# Side-chain replacements in a minibinder against a Pseudomonas DUF1795 protein

The target was a DUF1795 domain-containing protein from Pseudomonas.

Target sequence: MSEMKMTDDSTSYKIWPFQSAEVSINGDRNNGGINLVGSPELIELIHEATEENGLRQLLLSMNAPDRAFMTLGCLTGDTDAAYYSYVEFTPRNQALARREDLITGLHQLWLNWSTTNCAAYPGLADALHQNVKWEYRKFSFRGSEPQYLITIYPRARSAQDHASLLSWVHNFLCSVDPNNLQRTL

Starting binder: MDMTLEEILEKYKDKKIIVTPAESSRKATVVLVIDEENGIHKILFLKKGGDGKLYLARKESFPLDN

Predicted starting complex, target first:
């Protein structure tokens, strides 16, 4: 798969929940270990997730019942020059999450989906592909056998454009039918 | 050990660096490293650890002209 790289360089993010040894001043104990599946009220602990930036809707939708994925962590930030974020997720079905071909195939599905769904807007698919990077890596879900997670990295020059990138990825990821994912790939 | 903010600033001291001001205790600090020599910028996401120091959580690179 061109464009999607496997990484293995995190020392603190190998076992989910990804937690510091100590709870932060604000009661936040993790760098991405809040489980929203079945517990949507815990979204209030994820202060990065706002309605304005679109991350709140993405996290609630991806972790809703009968979805293909769960989120594992996120962060947002901005500089004077740009807006940046990352979102980590994995298939809820651990057998599927261990299949590297499924993980890399999902990225290819995103490229094809965005090309098709953005066809009415000249240049938009290329902008999505250039401004939303995908990486994947191995991790352990609660100490189990290794599986894969995907990290997406949207970047944009404005808050509005960054929220738009998140919205497109949100629509794609929530369009994935968990029952068809294995058969499509 | 993941790099601290101080170690990041020392590592990239010869590059142009932009650091976000922290507006809340939960908003991430982002360090943008502009590497004109290689035509890229690096985005370093930092998160506050239990000891109150900022540690590198994730990083990614983008072309400058994209």
């Amino acid at each position: 798969m061109s464009e999607m790289k496997m990484t293995d360089d995190s020392t603190s993010y190998k076992i989910w929940p990804f937690q510091s040894a100590e709870v932060s001043i604000n009661g936040d104990r993790n760098n991405g270990g809040i489980n929203l599946v079945g517990s949507p009220e815990l979204i209030e602990l994820i202060h990065e997730a706002t309605e304005e930036n679109g991350l709140r809707q993405l996290l609630l939708s991806m972790n809703a019942p009968d979805r293909a994925f769960m989120t594992l962590g996120c962060l947002t930030g901005d500089t004077d020059a740009a807006y940046y974020s990352y979102v980590e997720f994995t298939p809820r079905n651990q057998a599927l999450a261990r299949r590297e071909d499924l993980i890399t195939g999902l990225h290819q599905l995103w490229l094809n989906w965005s090309t098709t769904n953005c066809a009415a807007y000249p240049g938009l698919a290329d902008a999505l592909h250039q401004n939303v990077k995908w990486e994947y890596r191995k991790f352990s879900f609660r100490g189990s056998e290794p599986q894969y997670l995907i990290t997406i990295y949207p970047r944009a020059r404005s808050a509005q454009d960054h929220a738009s990138l998140l919205s497109w990825v949100h629509n794609f990821l929530c369009s994935v039918d968990p029952n068809n994912l294995q058969r499509t790939l | 050990m993941d790099m601290t903010l101080e170690e990041i600033l020392e590592k990239y001291k010869d590059k142009k660096i932009i650091v976000t001001p922290a507006e809340s205790s939960r908003k991430a600090t982002v360090v943008l490293v502009i590497d004109e020599e290689n035509g890229i910028h690096k985005i370093l996401f930092l998160k506050k650890g239990g000891d109150g120091k900022l540690y590198l959580a994730r990083k990614e690179s983008f072309p400058l002209d994209n």

No binder described here was made or tested; all structures and binding effects are predictions.

## Around target His47, Asp78 and Arg155

A variant combining R26N and H41Q was predicted to far outperform the starting binder and became the parent, the design on which further replacements were made. In a binder loop, Asn26 lay against target His47, as arginine had. On strand 3, Gln41 kept histidine's hydrogen bond and packing with target Arg155 and added a hydrogen bond to target Tyr84. Binder Asn66 also reached Arg155. This variant could not apportion the gain between the replacements.

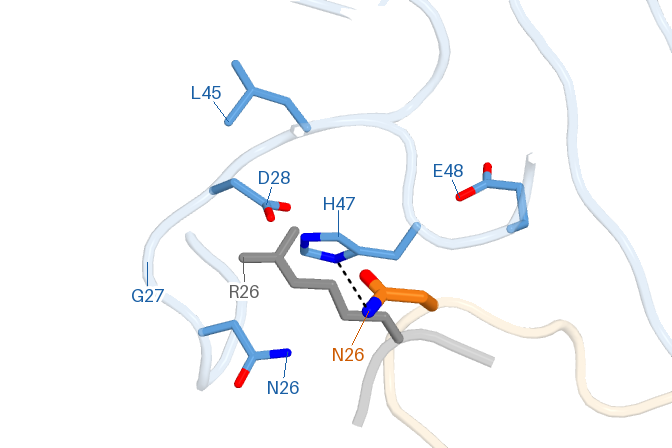
R26N near target Asn26, His47 and Glu48, with the old side chain gray, the new one orange and target residues blue. Here and below, any dashes link polar atoms that lie close in one sampled model; the discussion ignores those that don't recur across predictions.

The loop replacement E23P had no net effect on predicted binding and was not kept. Proline removed a negative charge near target Asp78 but made no lasting contact itself. Any relief of repulsion may have been offset elsewhere, as binder Gln41 lost its hydrogen bond to target Tyr84.

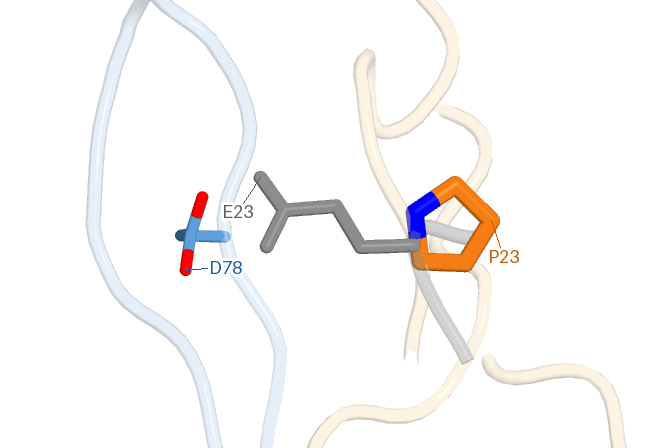
E23P beside target Asp78.

The K27A variant's predicted affinity decreased sharply. Binder Lys27 had formed a salt bridge from the loop to target Asp78, whereas alanine found no stable partner. The backbone hydrogen bond between binder Ala28 and target Thr76 also disappeared, suggesting that the lysine helped hold the loop in place.

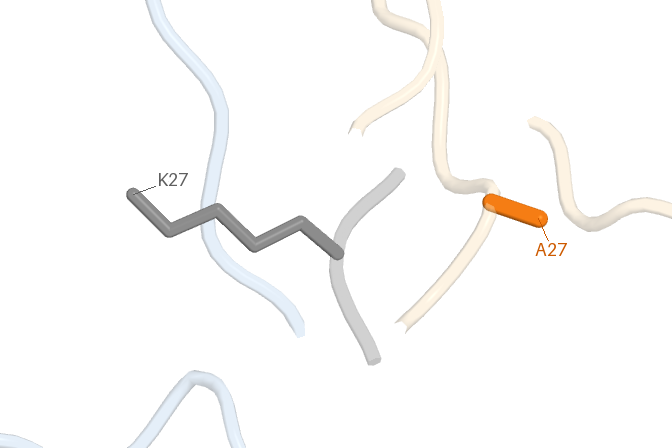
K27A, with the old binder superimposed on the new pose and no target residue near enough to draw.

## The target's aromatic face and the His47 loop

With A57N, the binder was predicted to fall far short of the parent. Ala57, on strand 4, had rested against target Tyr13. The variant could not be placed reliably on the target, so its contacts offered no explanation; the site may not accommodate a larger, polar side chain.

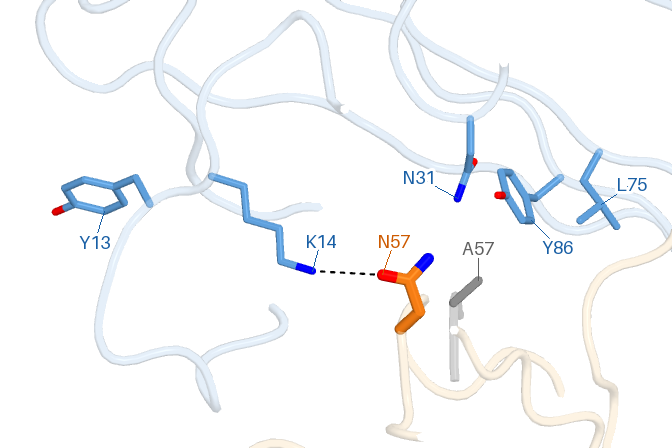
A57N near target Tyr13, Leu75 and Tyr86.

Introducing E60M enhanced predicted binding, and this variant became the parent. Both side chains at this strand 4 position lay against target Lys133, Glu135 and Tyr153. Methionine probably helped by preserving that packing without placing a negative charge beside Glu135.

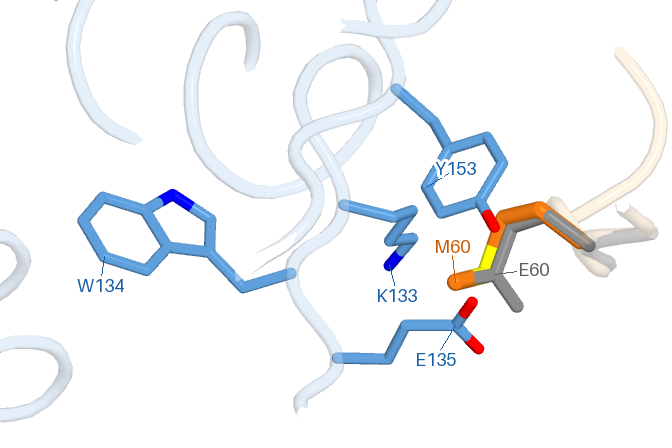
E60M among target Lys133, Glu135 and Tyr153.

Computed affinity decreased in the N26R variant, which restored the original loop residue. Asparagine had sat against target His47, while arginine only grazed target His47, Glu48, Thr50 and Thr76. The compact, neutral amide appeared to fit better, implying that R26N had contributed to the earlier gain.

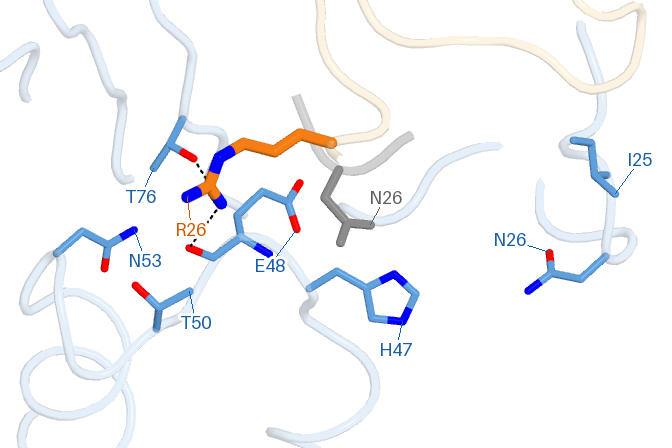
N26R near target His47, Glu48, Thr50 and Thr76.

The K47L variant was predicted to underperform the parent by a wide margin. On strand 3, leucine retained lysine's contact with target Leu75 and added target Tyr13. However, the binder loop lost its packing against target His47, its salt bridge to Asp78 and its backbone hydrogen bond to Thr76. These losses plausibly outweighed the new contacts.

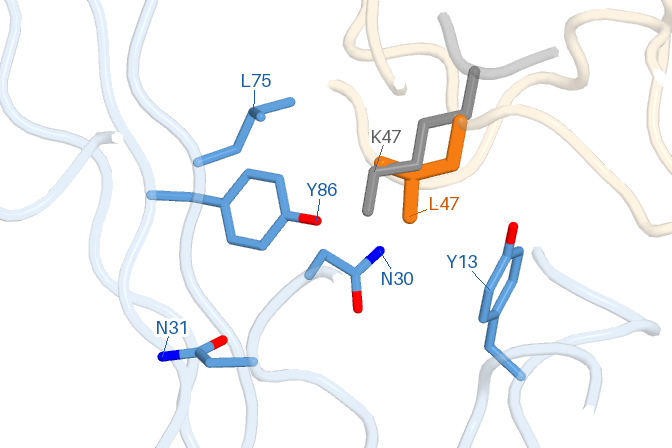
K47L near target Tyr13, Asn31 and Leu75.

Changing the binder by R58F greatly impaired modelled binding. From strand 4, Arg58 had contacted target Tyr13, Tyr86 and Tyr153 and formed a salt bridge with target Glu88. Phenylalanine still met Tyr86, Glu88 and Tyr153, but lost Tyr13 and the charge pairing. The site seemed to suit a long side chain with a positive tip.

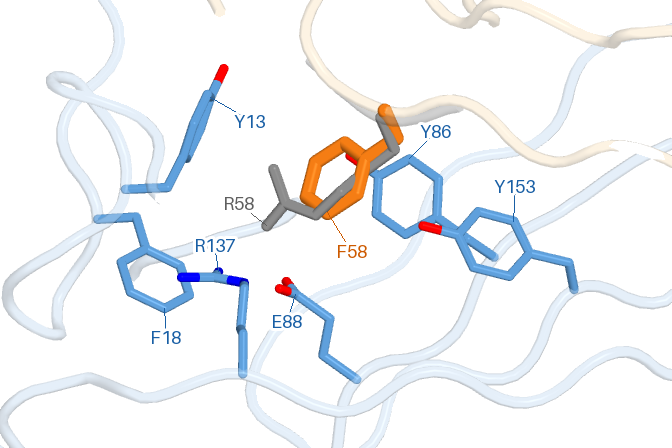
R58F among target Tyr13, Tyr86, Glu88 and Tyr153.

The F62I variant's predicted affinity decreased. Phe62, on strand 4, had spanned target Tyr84, Asn131, Lys133, Tyr153 and Arg155; isoleucine reached only Arg155. Binder Gln41 also lost its hydrogen bonds to Tyr84 and Arg155. The smaller, branched side chain apparently could not cover the same surface as the ring.

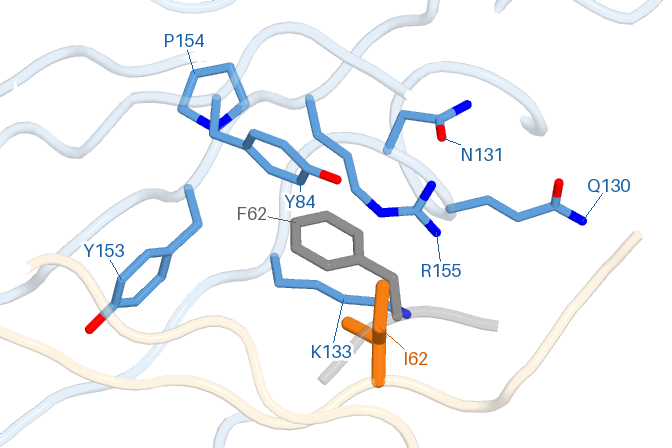
F62I near target Tyr84, Asn131, Lys133, Tyr153 and Arg155.

When A57S was assessed, the binder was predicted to perform far below the parent. As with asparagine, no dependable bound structure emerged. Because serine adds only a hydroxyl to alanine, the position facing target Tyr13 appeared intolerant of even a little extra polarity or bulk.

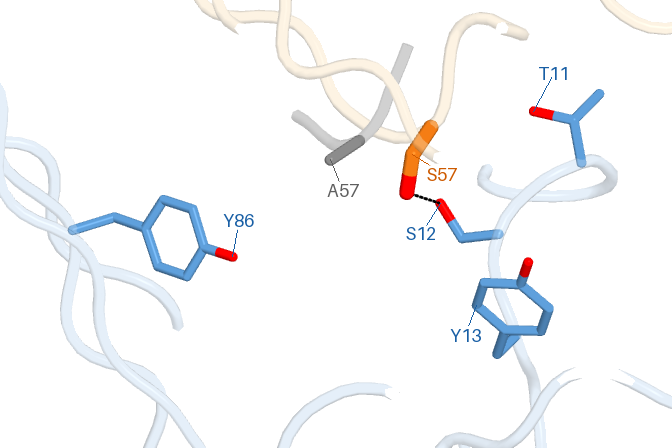
A57S near target Ser12, Tyr13 and Tyr86.

The paired replacements N26Y and K59H severely impaired predicted binding. In the parent, loop residue Asn26 had contacted target His47, while Lys59 on strand 4 had only brushed target Glu135 and Tyr153. The variant's placement was too uncertain to interpret, and neither replacement could be blamed alone.

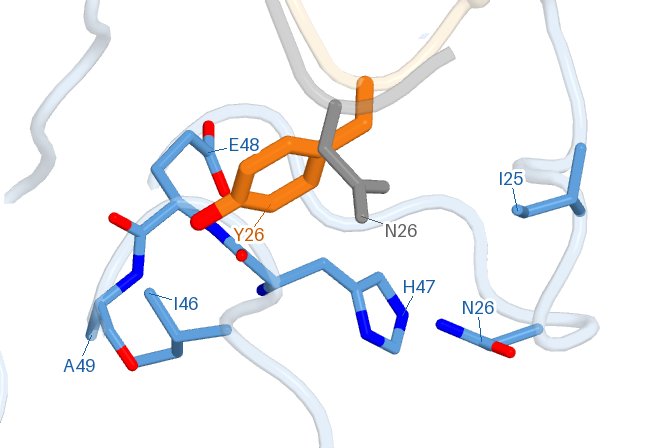
N26Y near target Ile25, His47 and Glu48, with the variant superimposed on the parent's pose.

Modelled affinity fell steeply in the F45S variant. Phe45, on strand 3, had covered target Leu75, Tyr84, Ser85, Tyr86 and Tyr153, of which serine retained only Leu75. A small polar side chain probably left this largely aromatic and hydrophobic patch poorly filled.

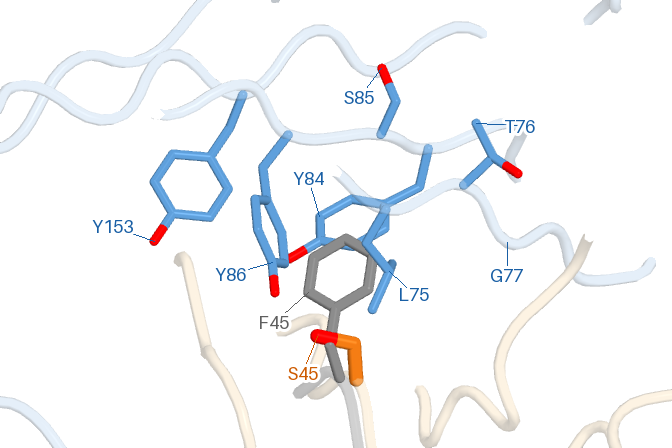
F45S facing target Leu75, Tyr84, Ser85, Tyr86 and Tyr153.

## Around target Thr79 and Tyr84

The L32E variant was predicted to outperform the parent and took its place. On strand 2, leucine had simply rested against target Thr79. Glutamate packed against and hydrogen-bonded to target Thr79 and Tyr84, and binder Val30 gained contact with both. Their hydroxyl groups likely made this a good site for a hydrogen-bond acceptor.

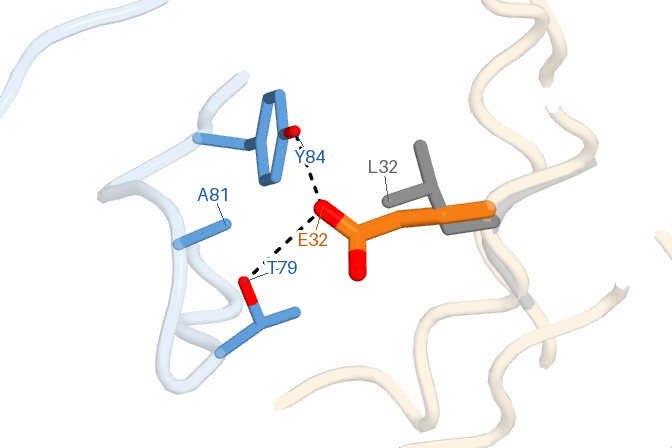
L32E beside target Thr79, Ala81 and Tyr84.

Introducing M1S and E32V together impaired computed binding. Binder residue 1 only skimmed the target loop around Thr11 in either form. Val32 lost glutamate's hydrogen bonds and scarcely reached target Thr79 and Tyr84. That loss was the likelier cause, although the replacements were not separated.

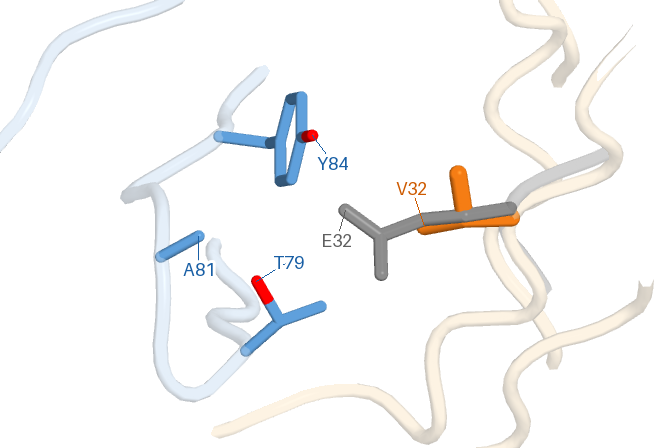
E32V beside target Thr79, Ala81 and Tyr84.

The Q41I variant's predicted affinity was maintained, and the parent was retained. Isoleucine gave up the hydrogen bond from strand 3 to target Arg155 and made only marginal contact with it and Tyr84. Meanwhile, binder Phe62 regained target Tyr84 and binder Asp2 added a backbone hydrogen bond to target Thr11. The glutamine's bond was perhaps dispensable in this parent, or compensated by these contacts.

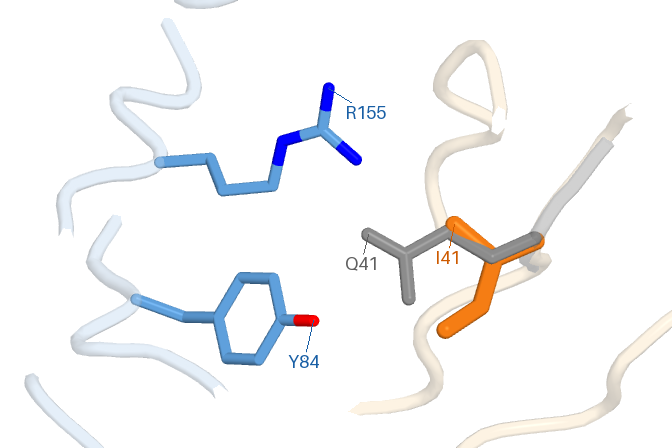
Q41I near target Tyr84 and Arg155.

## The interface as a whole

The best design carried R26N, L32E, H41Q and E60M and was predicted to bind far better than the starting binder.

Final binder: MDMTLEEILEKYKDKKIIVTPAESSNKATVVEVIDEENGIQKILFLKKGGDGKLYLARKMSFPLDN

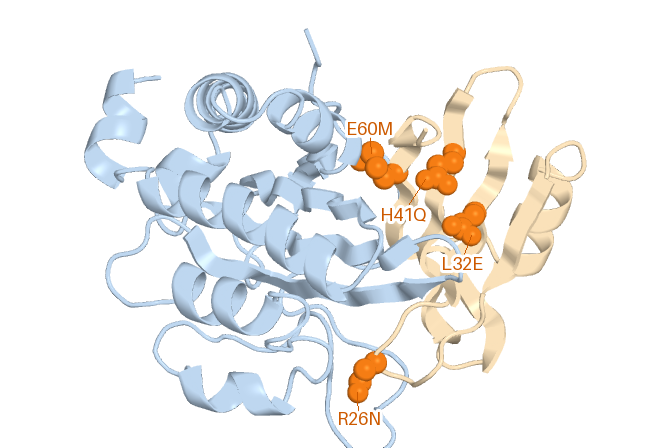
The final complex, with the target pale blue, the binder pale orange and side chains that differ from the start as orange spheres.

The predictions favored a binder that covered the target's tyrosine-rich strands with aromatic rings at binder positions 45 and 62 and presented a small, nonpolar alanine at 57 to target Tyr13. They favored positive residues at 27 and 58, paired with target Asp78 and Glu88, and lysine over leucine at 47. Binder position 32 did best with a hydrogen-bond acceptor for target Thr79 and Tyr84, position 60 with an uncharged methionine beside target Glu135, and position 26 with asparagine against target His47. Position 41 accepted either glutamine or isoleucine.

The predictions argued against shrinking the binder's interface phenylalanines, adding polar bulk at 57, removing either salt bridge or leaving an acidic residue at 60. Added hydrophobicity was not a general remedy: it improved predicted binding where it removed a like charge and preserved packing, but weakened it where a salt bridge was lost.